The target is an EthD domain-containing protein from Actinomycetes.

Target sequence: MSSTPDKISVVVFLKRKPGTTKEEFAEYYNSVHAKMAEALFGHLYESYTRNLVRTSGALASAVPDGAAAEGDDLYDAITVITFANREALAEMQRLTQEPDQLKAFLDDEDKFLDRSSKIAFMCDQYVSAPVTR

Starting nanobody, numbered sequentially along the chain: QVQLQESGGGLVQAGGSLRLSCTASGRPLSDFTSGWFRQAPGKDREFVAAIQGNGTAGDNAGSVKGRFTISRDNAKNTVYLQMNSLKPEDTAVYYCAANFWFITDEESDYGYWGQGTQVTVSS

The predicted pose of the binder on its target:
């Protein structure tokens, strides 16, 4: 593997707001929140991938006694935002931390997220080219 | 708006302990990743420790590993830095910082800063 990653990304793990269904979460995330994020950051990221976790209980039901509670401890989405470079990521951080933008973003997250459970990472991303057949 | 206020600094003998506090106004600190940085006289500001909104702490800087512990109390909207086994080289202005996104040791990633509190460790 090259010593230089292909891209830089932010990977975010999200749980839905308590009392909402997975379907309500997915609809709001894709139809409302994502559109707001695209308007604010669409010129900065190279891709914005929202991976909604399928089947919340299948693997959790196989977890041995003493493991985390089924369903309630599982994340509902794993989101990857990919940037060409560190400068583009830094600009996204700056925009989201401006007072009016921060308020708008947090108010919107309150409608569909359990924000206290959110975990985010900055990641070095490596991408393989597809094999043509 | 998020405003951060540090407290708990002061003069302490080597081997002693202090607990620093960072209290936020405007927004809950649980909405952010919070961190501590420090700046000794004549040196660049350096990372000390960070904690995500969910309470997950990252690795501390190597120079303070095993001696300093970051924690938070959501009811008081406060993040703490417990500093034990203090050494003269821990003398610095300690800054509380916050950013919306993730744990990072890069000060440029933090968008919100307190004014700092002085910690002086005498031999």
């Amino acid at each position: 593997m090259s010593s230089t990653p292909d891209k830089i990304s932010v990977v975010v793990f999200l749980k839905r707001k308590p009392g909402t269904t997975k379907e309500e979460f997915a609809e709001y995330y894709n139809s409302v929140h994502a559109k707001m994020a695209e308007a604010l950051f669409g010129h900065l990221y190279e891709s914005y991938t929202r991976n909604l976790v399928r089947t919340s209980g299948a693997l959790a039901s196989a977890v041995p006694d003493g493991a985390a509670a089924e369903g309630d401890d599982l994340y509902d989405a794993i989101t990857v935002i990919t940037f060409a470079n560190r400068e583009a990521l830094a600009e996204m951080q700056r925009l989201t931390q401006e007072p009016d933008q921060l308020k708008a973003f947090l108010d919107d997250e309150d409608k569909f997220l359990d924000r206290s459970s959110k975990i985010a990472f900055m990641c070095d991303q490596y991408v393989s080219a597809p094999v043509t057949r | 708006q998020v405003q951060l206020q540090e407290s708990g600094g002061g003069l302490v003998q080597a081997g002693g302990s202090l607990r620093l506090s960072c209290t936020a106004s405007g927004r809950p600190l649980s909405d952010f990743t919070s961190g501590w940085f420090r700046q000794a006289p004549g040196k660049d500001r350096e990372f000390v420790a960070a904690i995500q909104g969910n309470g997950t702490a990252g690795d501390n800087a190597g120079s303070v590993k095993g001696r300093f512990t970051i924690s938070r109390d959501n009811a008081k909207n406060t993040v703490y830095l417990q500093m034990n086994s203090l050494k003269p080289e821990d003398t610095a202005v300690y800054y509380c910082a916050a950013n919306f996104w993730f744990i990072t040791d890069e000060e440029s990633d933090y968008g919100y800063w307190g004014q700092g509190t002085q910690v002086t460790v005498s031999s």

None of these binders has been made or tested, so every structure and binding effect is computed rather than measured.

## Candidate 1

Is the starting nanobody expected to keep, gain or lose binding with F32W, W101I and F102M?

Result: It is predicted to lose binding, so the starting design remains the current lead. In CDR3, I101 gives up tryptophan's packing against target I81, M92, Q93 and T96, along with the hydrogen bond to T96. Flexible M102 retains part of phenylalanine's footprint but misses target A120 and F121. In CDR1, W32 still meets target L102. The loss cannot be assigned to one mutation.

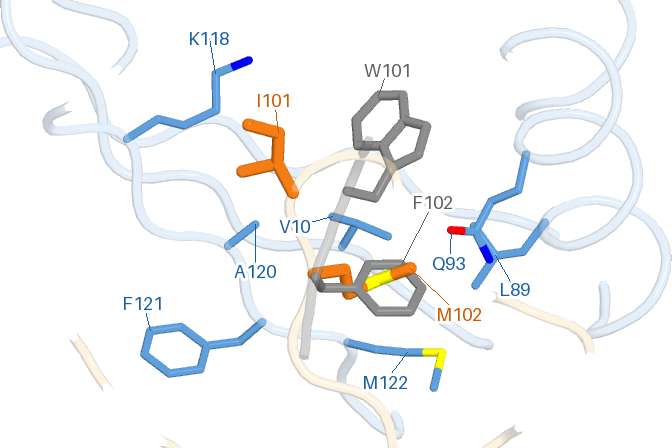
F102M and W101I, with old side chains gray, new ones orange, and target residues including V10, Q93 and A120 blue. Here and below, any dashes link polar atoms that lie close in one sampled model; the text counts only contacts that most of the models share.

## Candidate 2

Do F102D and D109A weaken or strengthen predicted binding?

Result: They weaken it. D102 hydrogen-bonds to the backbone of target M122 but loses the ring's packing against target V10, L89, Q93 and F121. A carboxylate probably suits this largely hydrophobic patch poorly. Further along CDR3, A109 forfeits the salt bridge to target R86.

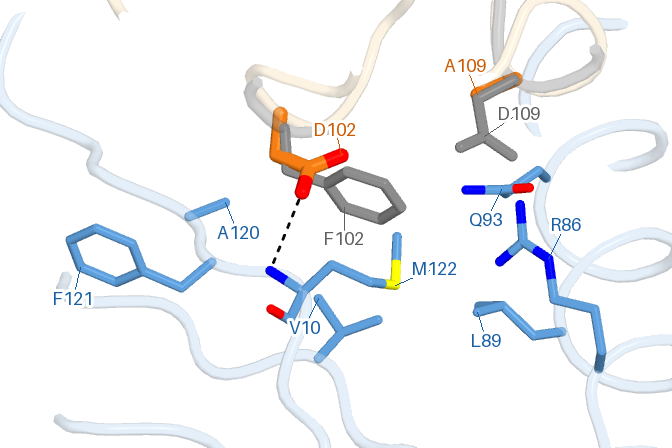
F102D and D109A beside target V10, R86, L89 and M122.

## Candidate 3

Would you keep or drop the variant with F32L and W101V?

Result: Drop it; predicted binding suffers. L32 has no stable contact where phenylalanine rests against target L102. V101 retains only target Q93 among tryptophan's partners. New backbone hydrogen bonds from binder D109 and G111 to target Q97 apparently do not compensate.

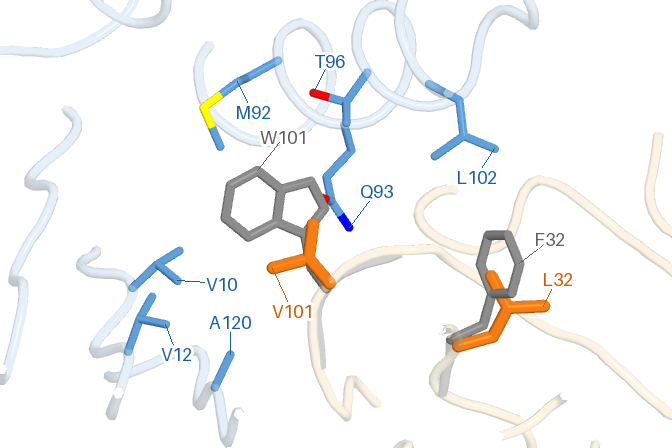
W101V and F32L with target M92, Q93, T96 and L102.

## Candidate 4

How would you characterise the binding outcome of R27Y, N54F and Y112N?

Result: Modelled binding is impaired. In CDR1, Y27 trades target L106 for L102, which binder F32 no longer touches. In CDR2, F54 keeps target I119 but loses S117. In CDR3, the shorter N112 gives up tyrosine's packing and hydrogen bond with target Q97. These losses may outweigh the benefit of removing a positive charge near target R115.

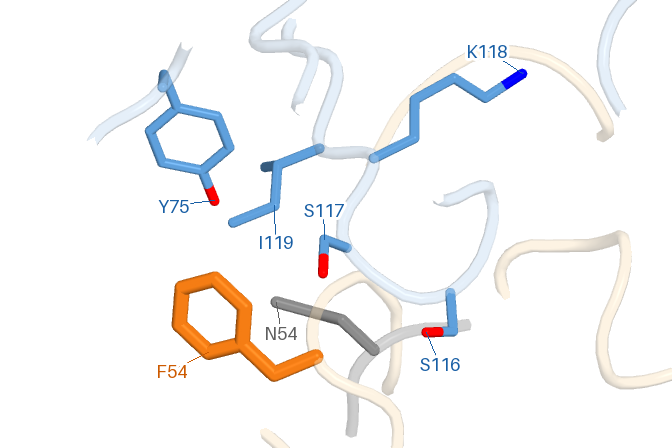
N54F near target S116, S117 and I119.

## Candidate 5

Do W101I, D109E and G111N help or hurt?

Result: They hurt predicted binding badly. I101 leaves tryptophan's site and only grazes target A120, while binder F102 loses target F121. E109 preserves the salt bridge to target R86, though not the packing with Q93, and N111, also in CDR3, settles against target Q97. The contacts do not readily explain so large a drop.

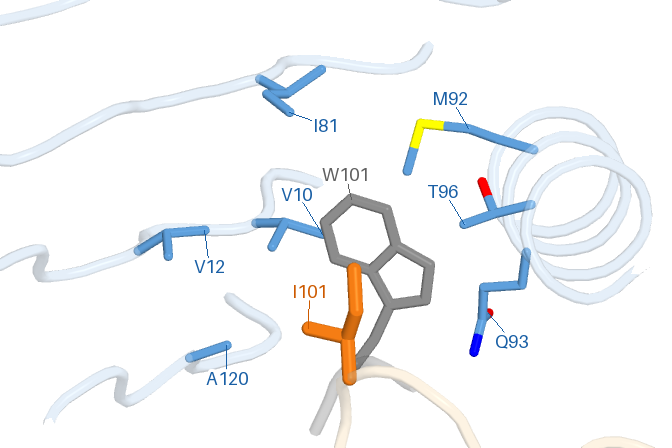
W101I among target I81, M92, T96 and A120.

## Candidate 6

Should we expect binding to hold, rise or fall with D31E, F32Y and N54H?

Result: It is expected to fall. In CDR1, E31 keeps the salt bridge to target R115 but loses packing against target L106, and Y32 disengages from target L102. H54 preserves asparagine's contacts with target S117 and I119. Even these conservative CDR1 changes may loosen the loop's fit against the two leucines.

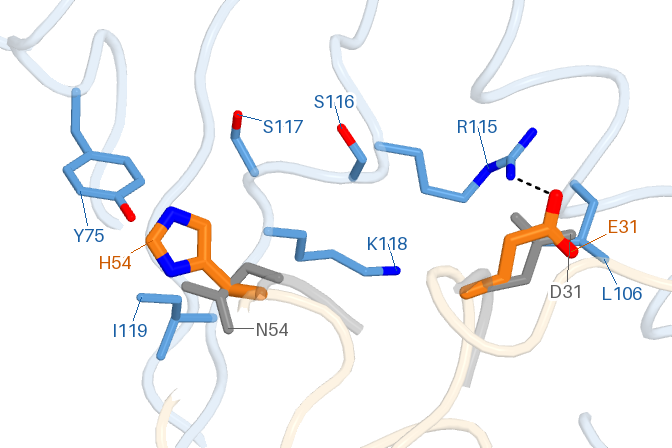
N54H and D31E with target L106, R115, S117 and I119.

## Candidate 7

Is binding predicted to be weaker or stronger with G53A, F100Y and F102Y?

Result: The prediction is stronger, and this variant becomes the current lead. Both CDR3 tyrosines retain the packing of the phenylalanines and add hydrogen bonds, Y100 to target E109 and Y102 to target Q93. Tyrosine plausibly suits these sites because each is hydrophobic with a polar partner at its edge. In CDR2, A53 rests against target S116, which glycine only brushes.

Elsewhere, binder R27 gains a salt bridge to target D107, and binder I103 pairs its backbone with target A120 and packs against F121. The three mutations arrive together, so none takes sole credit.

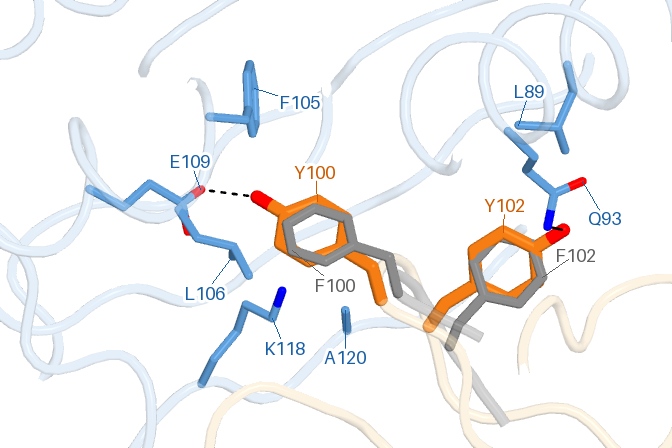
F102Y and F100Y with target Q93, F105, L106 and E109.

## Candidate 8

Are F32E, Y102F and Y112I worth keeping in the new lead?

Result: No; predicted binding suffers greatly. Charged E32 hardly reaches hydrophobic target L102. I112 loses tyrosine's packing against target Q97 and L102 and its hydrogen bond to the Q97 backbone. Reverting to binder F102 preserves packing but removes the hydrogen bond to target Q93. Stripping two aromatic rings from around target L102 may be especially costly.

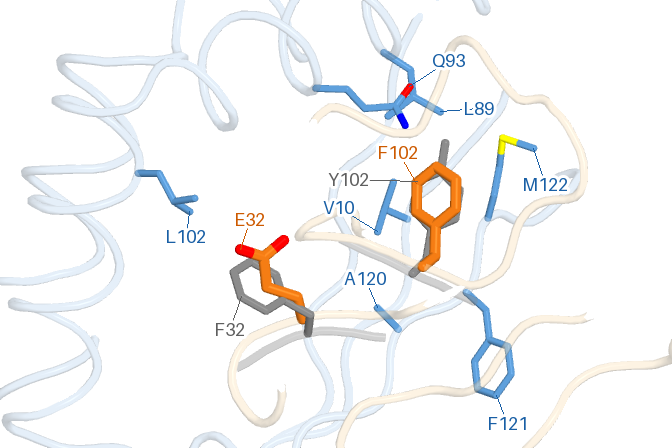
Y102F and F32E with target L89, Q93 and L102.

## Candidate 9

What is the binding outcome of N54E, D109S and G111K?

Result: Computed binding is impaired. E54 still lies against target S117 and I119 but loses the backbone pairing with S116. Neutral S109 cannot maintain the salt bridge to target R86. K111 packs against target Q97 in place of glycine's backbone hydrogen bond. The loss of these polar links is a plausible cause.

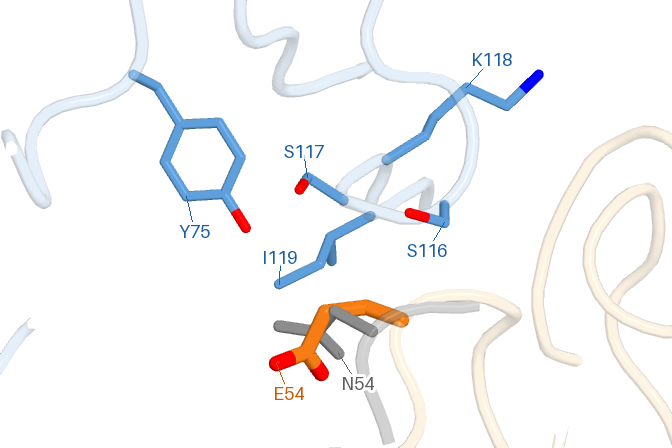
N54E beside target S116, S117 and I119.

## Candidate 10

Does pairing N54S with W101G help or hurt?

Result: Neither; predicted binding is about the same, and the current lead stays. S54 keeps the backbone pairing with target S116 but loses I119. G101 abandons tryptophan's extensive contacts with target F41, I81, M92, Q93, T96 and F105. New hydrogen bonds from binder Y100 to target Q93 and K118 may compensate. In this background, tryptophan seems to contribute less than its footprint suggests.

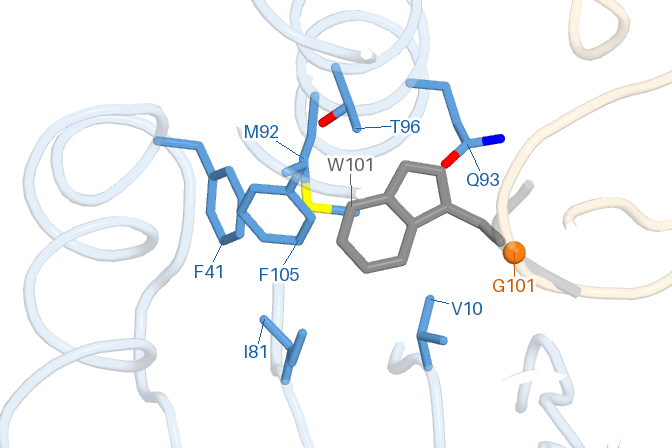
W101G among target F41, I81, M92 and F105.

## Candidate 11

Is a variant with W101D and Y102W likely to keep, gain or lose binding?

Result: It is predicted to lose a great deal. D101 exchanges tryptophan's packing for a salt bridge to target K118. Bulkier W102 reaches target M92 but loses F121 and the hydrogen bond to Q93, while binder I103 parts from target A120 and F121. Since glycine appears tolerated at binder position 101, the added charge or the larger neighbouring ring is a likelier cause than lost bulk.

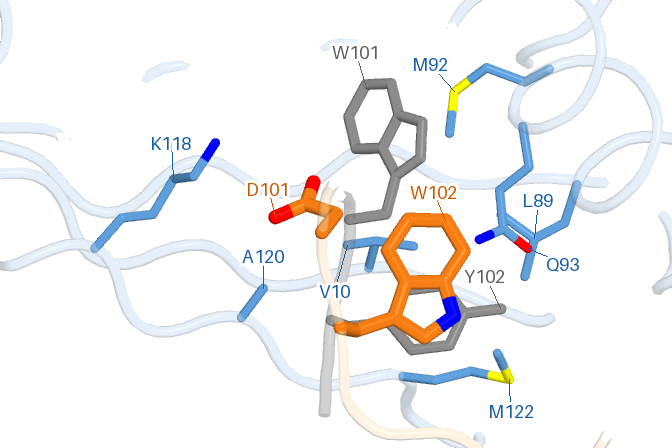
Y102W and W101D with target M92, Q93, K118 and A120.

## Candidate 12

Do R27K, N54D and Y100H strengthen or weaken binding?

Result: They sharply weaken it in the prediction. H100 hydrogen-bonds to target E109 and K118, but its smaller, more polar ring loses target F105 and L106. K27 drops the salt bridge to target D107, while D54 keeps asparagine's contacts. Polar bonds alone may not replace tyrosine's packing, although the other mutations could share the blame.

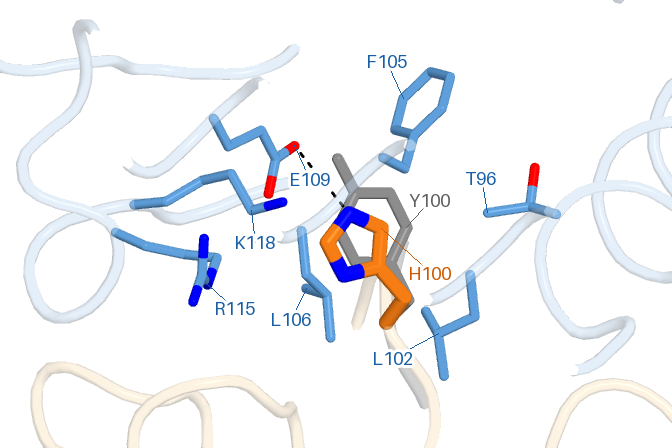
Y100H with target F105, L106, E109 and K118.

## Candidate 13

Would you adopt or discard D31E with D109T?

Result: Discard them; modelled binding suffers. E31 retains target L106 and the salt bridge to R115, but its longer side chain brings negative charge near target D110. T109 loses the salt bridge to target R86. Either electrostatic change could matter, as could binder I103 separating from target A120 and F121.

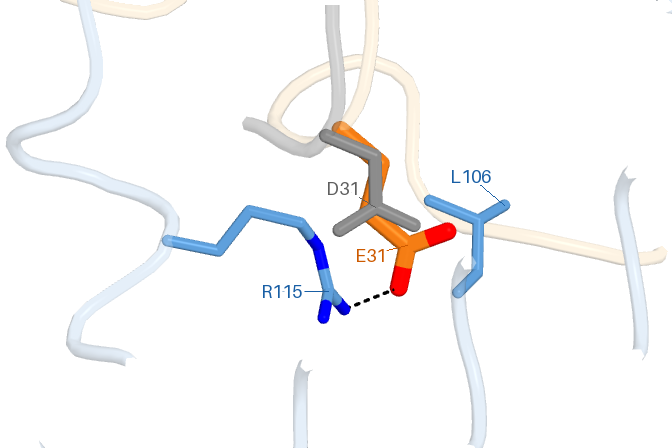
D31E beside target L106 and R115.

## Candidate 14

How would you describe the effect of N99G and W101L on binding?

Result: Predicted binding improves, and both mutations join the current lead. L101 leaves tryptophan's largely helical site to pack against target V10, V12 and A120, all on strands. Leucine's branched hydrocarbon plausibly fits these small hydrophobic residues well.

Binder position 99, also in CDR3, makes only glancing contact before and after, so glycine may act through loop conformation. The gain comes even though binder Y100 loses target F105, and binder Y102 loses target F121 and its hydrogen bond to Q93. Neither mutation is tested alone.

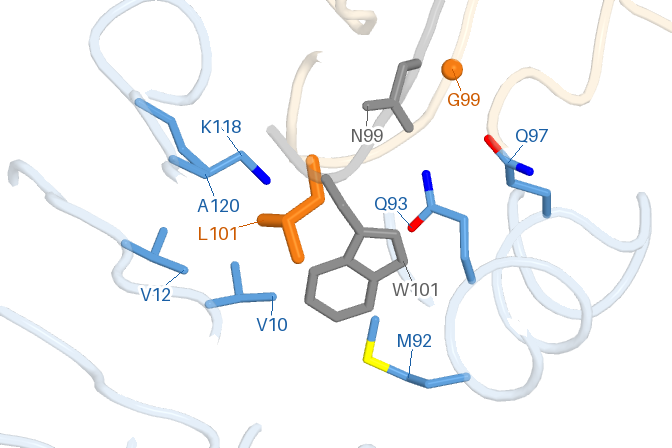
W101L and N99G with target V10, V12, Q97 and A120.

## Candidate 15

Are D109A, G111I and Y112L helpful or harmful?

Result: They are harmful to predicted binding. A109 loses the salt bridge to target R86 and backbone hydrogen bonds to target Q93 and Q97. L112 holds none of tyrosine's contacts with target Q97 and L102. I111 now packs against those two residues, apparently without making up the difference, and binder D31 and F32 lose their packing against the target's leucines.

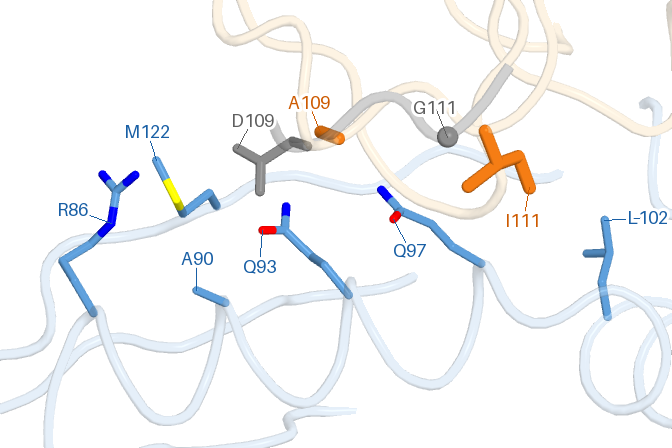
D109A and G111I with target R86, Q93, Q97 and L102.

## Candidate 16

Would you expect Y100K, L101V and Y102R to preserve, increase or reduce binding?

Result: A large reduction is predicted. The variant cannot be placed reliably on the target, so its contacts are unknown. In the current lead, these three positions cover target L102, L106, V10, V12, L89 and M122, among others. Replacing both rings with positive charges probably matches that hydrophobic surface poorly.

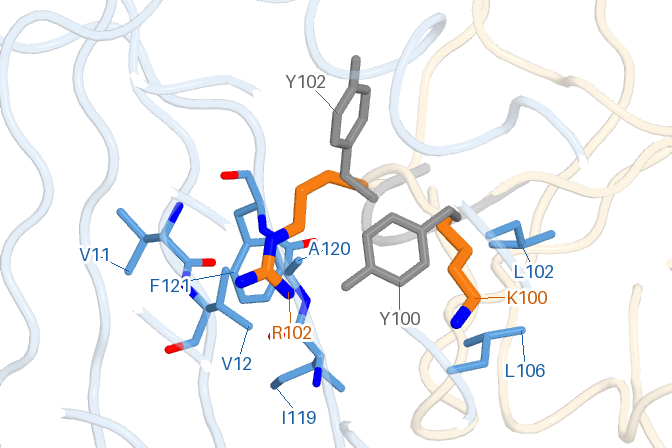
Y100K and Y102R, laid onto the earlier design's pose, near target V12, L102, L106 and A120.

## Candidate 17

Does binding weaken or strengthen with R27I, L101Y and T104I?

Result: Computed binding weakens greatly. I27 loses arginine's packing against target L106 and its salt bridges to target D107 and D110. Y101 lies against target K118 instead of V10, V12 and A120, perhaps because its ring fits leucine's site poorly. In CDR3, I104 loses threonine's contact with target M122. Any of these could contribute.

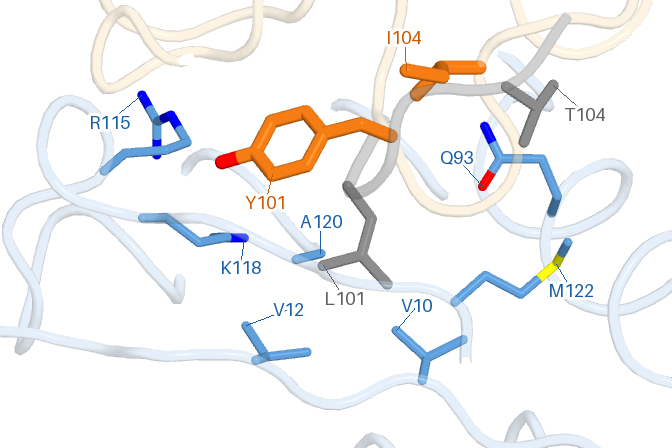
L101Y and T104I with target V10, V12, K118 and M122.

## Candidate 18

Would you keep or drop Y100R with Y110F?

Result: Drop them; predicted binding suffers. R100 forms a salt bridge to target E109, but it loses packing against target T96 and L106 and sits near positively charged target R115 and K118. That repulsion and lost packing probably outweigh the new bridge. Binder position 110 in CDR3 only skims target Q97 with either ring.

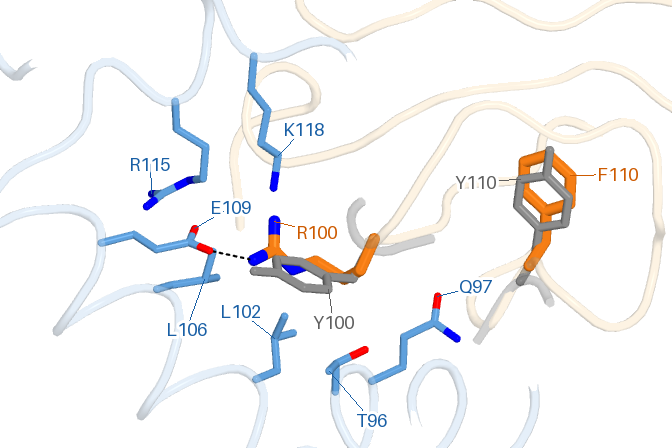
Y100R and Y110F with target Q97, E109, R115 and K118.

## The final design

The best design is candidate 14, which carries G53A, N99G, F100Y, W101L and F102Y. It is predicted to bind far better than the starting nanobody, and its interface is modelled with confidence.

Final sequence: QVQLQESGGGLVQAGGSLRLSCTASGRPLSDFTSGWFRQAPGKDREFVAAIQANGTAGDNAGSVKGRFTISRDNAKNTVYLQMNSLKPEDTAVYYCAAGYLYITDEESDYGYWGQGTQVTVSS

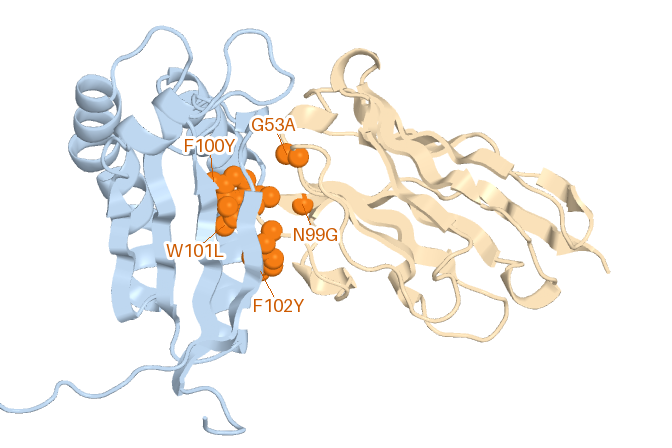
The whole final complex, with the target pale blue, the binder pale orange, and side chains that differ from the start as orange spheres.

## What this target wants

The predictions favor a hydrophobic centre at binder positions 100 to 102. Tyrosine at 100 covers target L102 and L106 while hydrogen-bonding to target E109. Leucine at 101, introduced with glycine at 99, reaches target V10, V12 and A120. Tyrosine at 102 spans target V10, L89, Q93, A120 and M122.

Around that centre, they favor keeping complementary charges: binder R27 with target D107 and D110, binder D31 with target R115, and binder E106 and D109 with target R86. They also favor retaining the binder's F32 and Y112 rings against target L102. Binder Q52 and N54 lie against target I119, and binder T104 against target M122.

The changes to avoid are charged side chains at binder positions 100 to 102, replacement of binder D109 or R27, and removal of the flanking aromatic rings. Every candidate combines mutations, so these preferences for individual positions remain inferences.